# Side-chain replacements in a minibinder against an Imperialibacter lipoprotein

The target is a putative lipoprotein from Imperialibacter.

Target sequence: MKNVFWSLGGLFFISLFGCSNKEEIPVGVVEPQRMISILTDIHQLETEVASLKLTYDSSTALYKQQQQLLFDKHNVSDSVYTHSFEYYLEHVEMLDKIYAAVVDSLSVRRNMGPRKEPEESGESL

Starting minibinder: NEEFDKKFLENFKRVFRFLVKIAREFPGFGGELAREVAERALRLMKKHGNSEEQIEELKRVVEEELQ

Predicted complex (target, then binder):
């Protein structure tokens, strides 16, 4: 019984070494999966700010303030985020894949809400 | 340089198409992220010495997709 726990620990150790498709990104650049989460949240924040119907100056101030809180939530500084985004712009194949996943993530969130509405029905029409 | 310019422009068009799709399904205030991405791409092309023709095509793609 107790010996089983030690065996499981060894098995997980091997998995960590073998299974990761370790990305080839430089140290200090946000990993693609984290980048997907951050960008998904940023796009959602833009939509939420727009829904408040504020003036442009108020919307910009709120967006920038909330964007900083968003970076803190993800444990990312503004400078690291900016550096990472510029890295992916120079390696646009990776950014392409990141944004494909961002679109999928946003669509899932939208489908959970609007999916209960009419079936604009992407199938037949 | 020419290899970079061509590859960058083609890949950027695909990324920008995703941004436009997001803007249509999740409208943001003023398209700030899409504008920022386009401006950063333009600065990058200028730093790499891309031709004026390639820079103009990027601008055209951006304006067409944002309409």
């Amino acid at each position: 019984m107790k010996n089983v726990f030690w065996s499981l620990g060894g098995l997980f150790f091997i998995s960590l070494f073998g299974c990761s498709n370790k990305e080839e990104i430089p140290v200090g650049v946000v990993e693609p999966q984290r980048m997907i989460s951050i960008l998904t949240d940023i796009h959602q924040l833009e939509t939420e700010v727009a829904s408040l119907k504020l003036t442009y100056d108020s919307s910009t101030a709120l967006y920038k303030q909330q964007q900083q809180l968003l970076f803190d939530k993800h444990n990312v500084s503004d400078s690291v985020y900016t550096h990472s985004f510029e890295y992916y712009l120079e390696h646009v194949e990776m950014l392409d894949k990141i944004y494909a996943a961002v679109v999928d993530s946003l669509s899932v969130r939208r489908n959970m809400g609007p999916r209960k509405e009419p079936e604009e029905s992407g199938e037949s029409l | 340089n020419e290899e970079f310019d061509k590859k960058f422009l083609e890949n950027f068009k695909r990324v920008f198409r995703f941004l436009v799709k997001i803007a249509r399904e999740f409208p943001g205030f003023g398209g700030e992220l899409a504008r920022e991405v386009a401006e950063r791409a333009l600065r990058l092309m200028k730093k790499h010495g891309n031709s004026e023709e390639q820079i103009e095509e990027l601008k055209r793609v951006v304006e067409e997709e944002l309409q």

Every structure and binding effect described here is predicted by computation, not measured.

## The first helix and the adjoining loop

The mutant K21M+I22W is expected to bind about as well as the starting design, which remains the current lead. Met21 gives up the lysine's contact with target Val103. Trp22 gains a hydrogen bond to the backbone of target His43 but leaves Tyr99 and Val103, and binder Phe26 loses its contacts. Gains and losses may cancel.

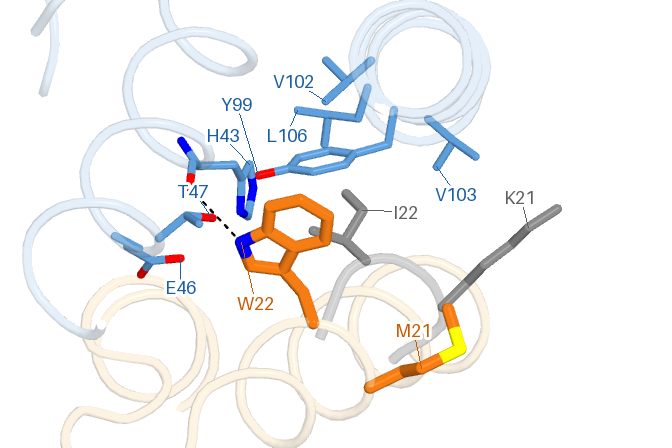
K21M+I22W near target His43, Tyr99 and Val103, with old side chains gray, new ones orange and target residues blue. In every panel, a dashed line is a polar contact in that particular model; some don't hold up in repeat predictions, and the text doesn't count them.

For F26L, the predicted effect is neutral, and Phe26 stays. The ring lies against target Leu106 and Arg110, with a backbone hydrogen bond to Thr47. Leucine rests on Glu46 and Thr47 instead, apparently an even exchange.

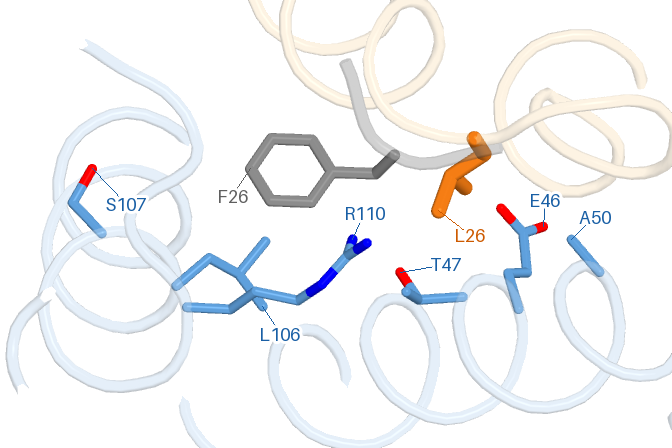
F26L beside target Glu46, Thr47, Leu106 and Arg110.

F29Q is expected to be a weaker binder and is dropped. Binder Phe29 nestles among target Val49, Ala50, Ser59, Thr60 and Tyr63, whereas the mutant cannot be placed reliably. A polar amide probably substitutes poorly for the ring on this largely nonpolar patch.

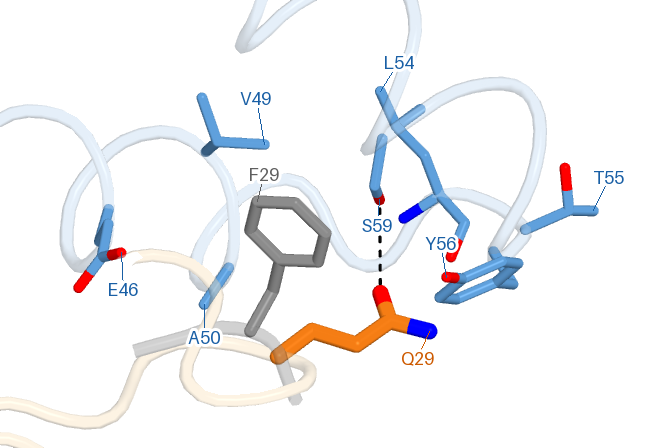
F29Q with target Val49, Ala50, Tyr56 and Ser59.

The predicted effect of F29V is negative, so the lead is unchanged. Again no dependable binding arrangement emerges. Valine is hydrophobic but short, which suggests that reach also matters between target Val49 and Tyr63.

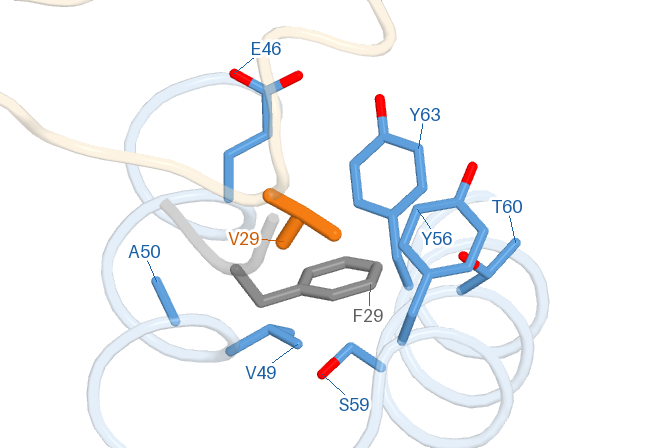
F29V among target Val49, Ala50, Thr60 and Tyr63.

With P27V, binding is expected to weaken, and proline is retained. Binder Pro27 makes a backbone hydrogen bond to target Thr47; the mutant's placement is too uncertain for comparison. Proline's rigidity may hold the loop in a suitable shape.

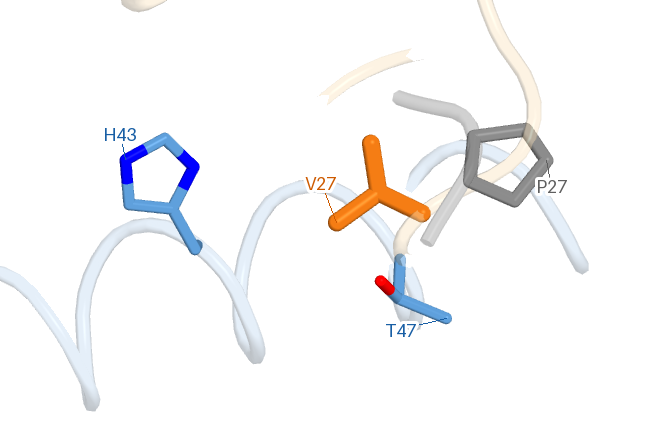
P27V near target His43 and Thr47.

## Along the two helices and their connection

A23E+R40M is expected to be a stronger binder and becomes the current lead. In the second helix, Arg40 touches target Thr82 and forms a salt bridge with Glu86, whereas Met40 lies against Phe85, Glu86 and Leu89. In the first, Glu23 replaces a noncontacting alanine and brings a like charge near target Glu46. Salt bridges also appear from binder Glu25 and Glu36 to target Arg110 and Lys64, respectively. Methionine's hydrophobic packing is a plausible cause, but neither replacement is tested alone.

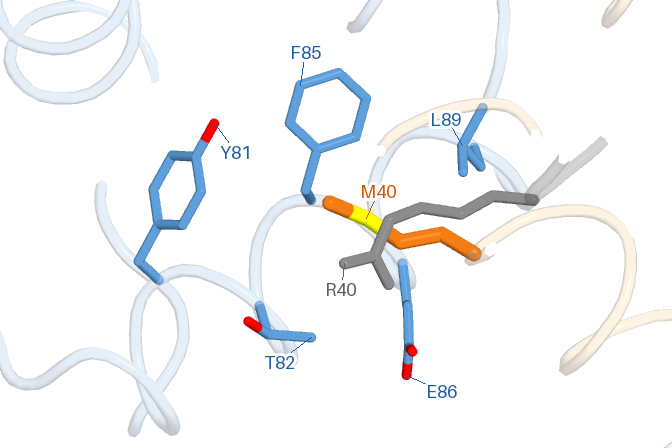
R40M beside target Thr82, Phe85, Glu86 and Leu89.

F18R+H48R leaves predicted binding about the same and is not adopted. Arg18 keeps the ring's contacts with target Tyr99, Ala100 and Val103 and adds a salt bridge to Asp96. Arg48 loses the histidine's hydrogen bond to target Glu90, and binder Glu25 loses its salt bridge, perhaps offsetting the gain.

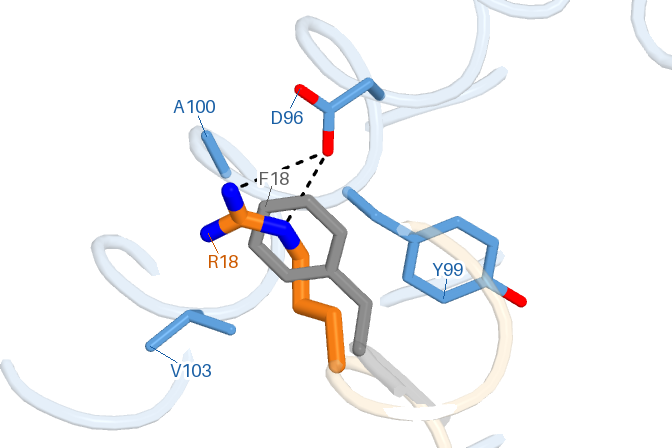
F18R with target Asp96, Tyr99, Ala100 and Val103.

The mutant L19V has no appreciable predicted effect, and the lead keeps Leu19. Both side chains reach target Tyr99 from the first helix, so the smaller one seems sufficient.

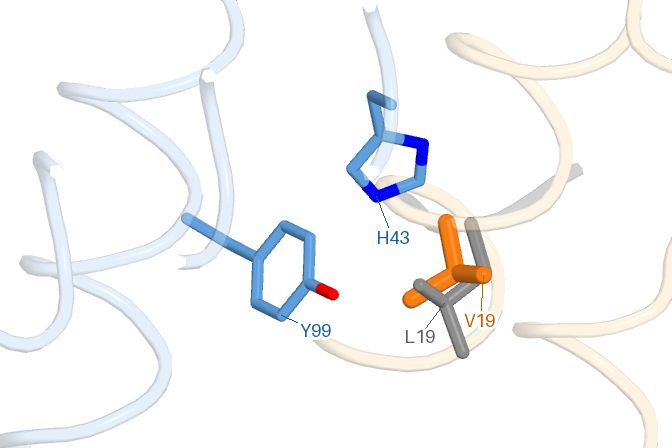
L19V near target His43 and Tyr99.

For R43Y, the predicted effect is negative, and the replacement is discarded. In the current lead, Arg43 forms a salt bridge with target Glu86, while tyrosine finds no lasting partner. Losing the charge pair is the likely cost.

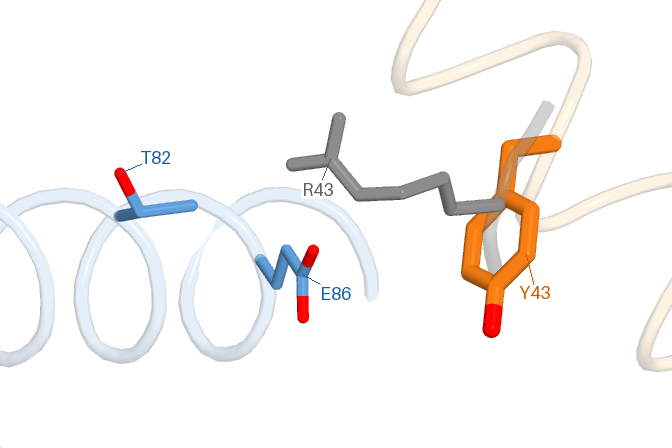
R43Y beside target Thr82 and Glu86.

F26L+F29N is expected to bind much like the current lead, which stands. Leu26 touches only target Thr47, Asn29 holds none of the phenylalanine's contacts, and binder Pro27 and Glu32 lose hydrogen bonds to target Thr47 and Tyr56. The contacts do not explain this tolerance, which contrasts with the earlier replacements at position 29.

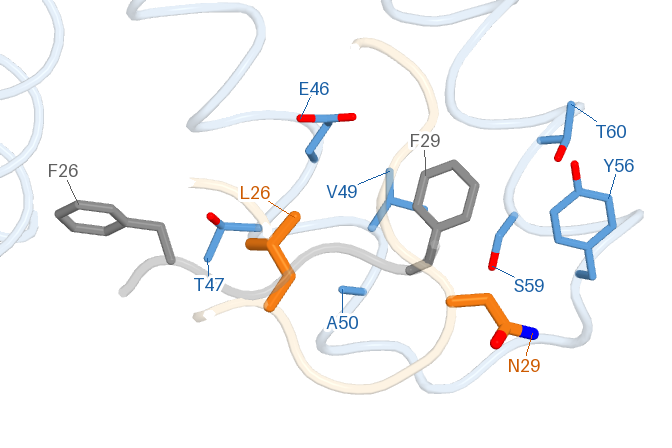
F26L+F29N with target Thr47, Val49, Ala50 and Tyr56.

E32F is expected to be a much stronger binder and is carried forward. Early in the second helix, Glu32 touches target Tyr63 and hydrogen-bonds to Tyr56 and, through its backbone, Glu46. Phe32 instead lies against Thr60, Tyr63 and Lys64, while binder Leu33 gains packing against target Glu46 and Tyr63. The ring probably extends the nonpolar cluster around binder Phe29 and avoids the cost of partly burying a charge.

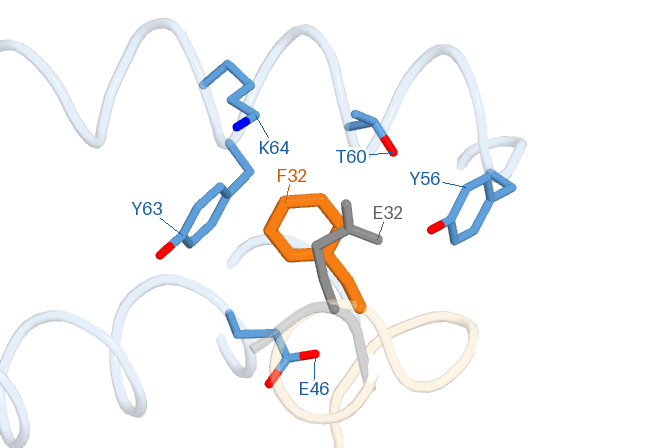
E32F among target Tyr56, Thr60, Tyr63 and Lys64.

On this new lead, F29L has a strongly negative predicted effect and is rejected. Leucine preserves contact with target Glu46, Val49, Ala50, Ser59 and Tyr63 but no longer reaches Tyr56 or Thr60. The full ring may matter especially beside binder Phe32, although the neutral F26L+F29N result cautions against calling it indispensable in every background.

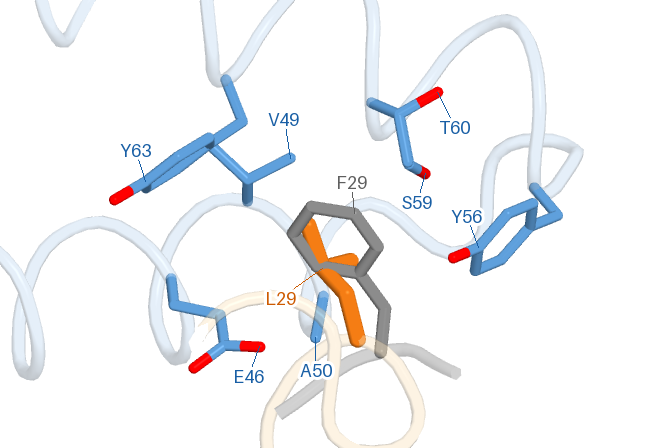
F29L with target Val49, Tyr56, Thr60 and Tyr63.

The predicted effect of A41M is strongly positive, making this mutant the current lead. Ala41, in the second helix, only grazes target Leu89, whereas methionine settles against it. Binder Phe12 and Met40 also gain contact with that leucine, and binder Phe8 with target Glu90. The longer side chain appears to complete a hydrophobic cluster drawn from both helices.

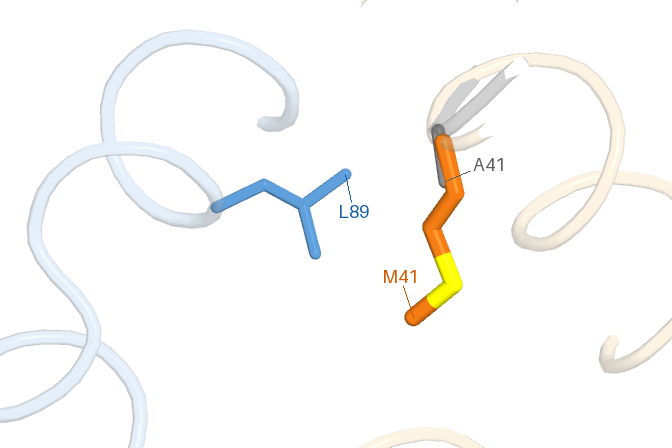
A41M beside target Leu89.

## Around the loop and the helical flanks

F26Y is expected to make little difference, so Phe26 remains. Tyrosine keeps the backbone hydrogen bond to target Thr47 and the packing against Leu106 and Arg110. Its new hydrogen bond to the Ser107 backbone may merely repay the cost of taking a hydroxyl out of water.

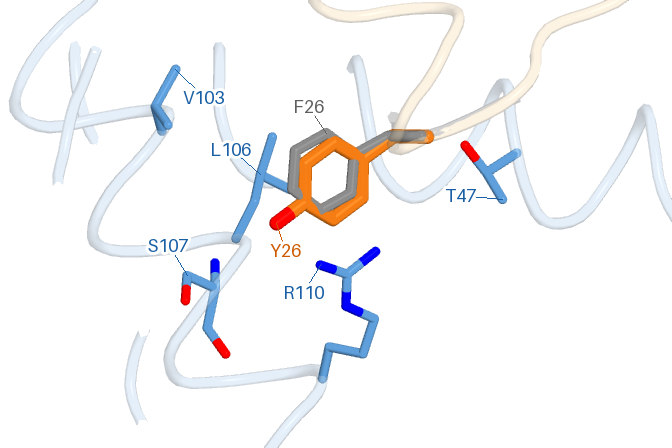
F26Y near target Thr47, Leu106, Ser107 and Arg110.

L19W is expected to be a weaker binder and is set aside. Tryptophan reaches target His43 and Phe85 as well as Tyr99, but binder Val37 loses contact with target Leu89, and binder Met40 with target Glu86. Since valine is tolerated here, the bulky ring may be displacing the second helix.

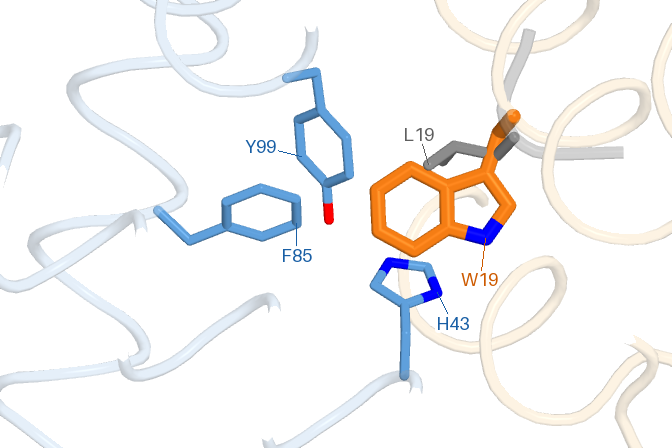
L19W among target His43, Phe85 and Tyr99.

With F32Y, predicted binding is essentially unchanged, and the lead keeps Phe32. Tyrosine still rests on target Thr60 and Tyr63, though not on Tyr56 or Lys64. The shared aromatic ring seems to supply what matters.

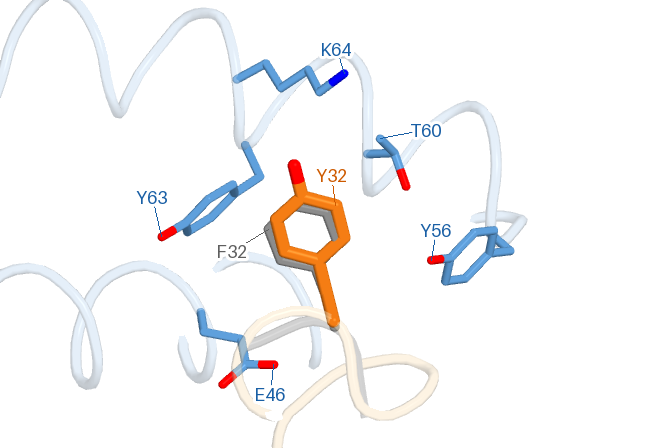
F32Y with target Tyr56, Thr60, Tyr63 and Lys64.

The predicted effect of H48N is neutral, and it is not retained. In the current lead, His48 has no persistent contact with the target, and asparagine makes none either.

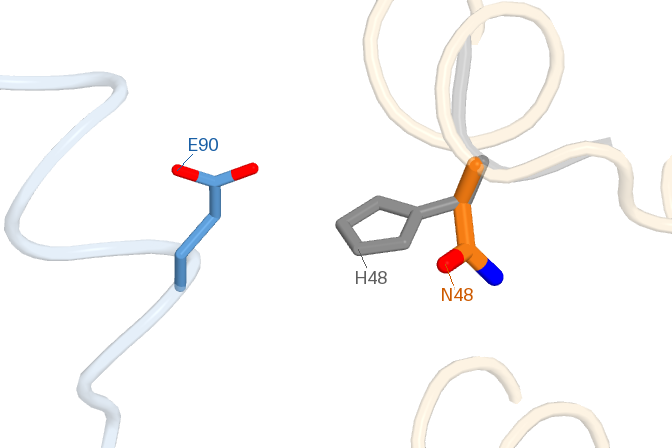
H48N near target Glu90.

N1S is expected to bind comparably and leaves the lead in place. Neither residue at the binder's amino terminus engages the target steadily.

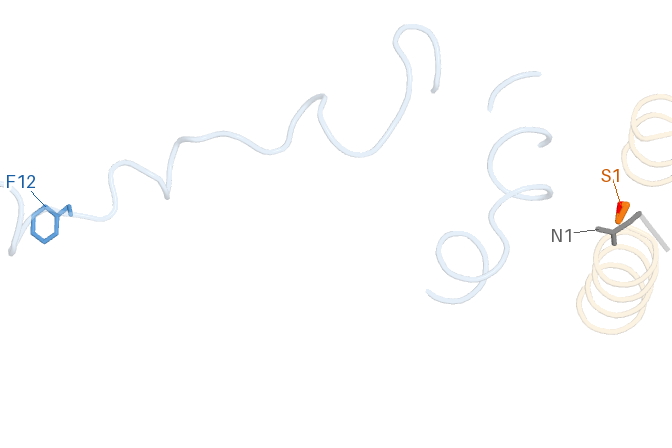
N1S with target Phe12.

For G28H, no clear change in binding is predicted, so glycine stays in the loop. Gly28 only brushes target Glu46 and Ala50. Histidine meets Ala50 and Ser51 and hydrogen-bonds to Lys53 and, through its backbone, Thr47. However, binder Phe26 loses its own bond to target Thr47, and binder Glu25 its salt bridge to Arg110, suggesting a rearrangement without net benefit.

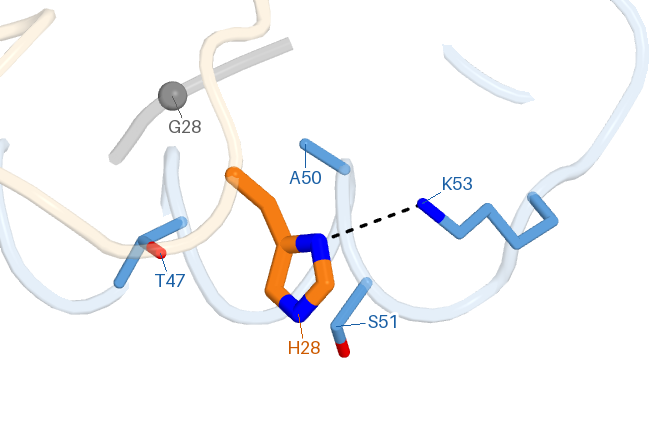
G28H, with the old binder laid onto the new pose, near target Thr47, Ala50, Ser51 and Lys53.

## The interface as a whole

The best design overall carries A23E+E32F+R40M+A41M. It is expected to be a much stronger binder than the start, and its interface is modelled with confidence.

Final minibinder: NEEFDKKFLENFKRVFRFLVKIEREFPGFGGFLAREVAEMMLRLMKKHGNSEEQIEELKRVVEEELQ

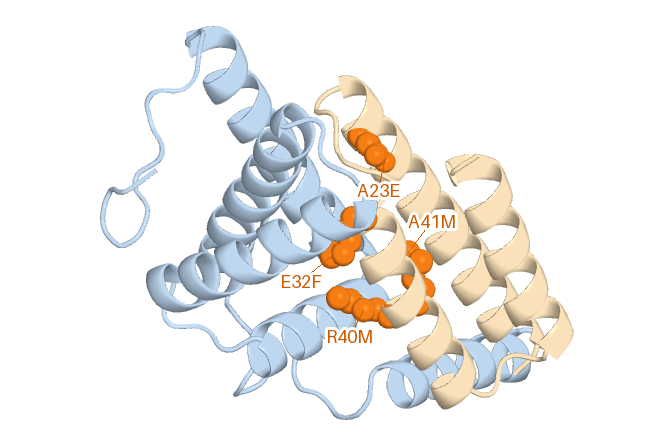
The final complex, with the target pale blue, the binder pale orange and side chains that differ from the start as orange spheres.

The predictions favor a binder that covers two separate patches with nonpolar side chains. Around target Tyr56, Thr60 and Tyr63, they favor phenylalanine at binder position 29 and phenylalanine or tyrosine at 32, with Pro27 in the preceding loop. Around target Phe85 and Leu89, they favor methionine at binder position 41, accompanied by Met40, whose separate contribution is unknown. A positive charge at binder position 43 complements target Glu86 beside this patch.

Along the first helix, a modest aliphatic residue such as leucine or valine at position 19 suits target Tyr99. Binder positions 1, 26, 28 and 48 tolerate the replacements tried, without predicted gain. The predictions generally disfavor shrinking Phe29, and they disfavor valine in place of Pro27, tyrosine in place of Arg43 and tryptophan at 19. Additional contacts bring no predicted benefit in themselves, particularly when neighboring residues give up theirs in exchange.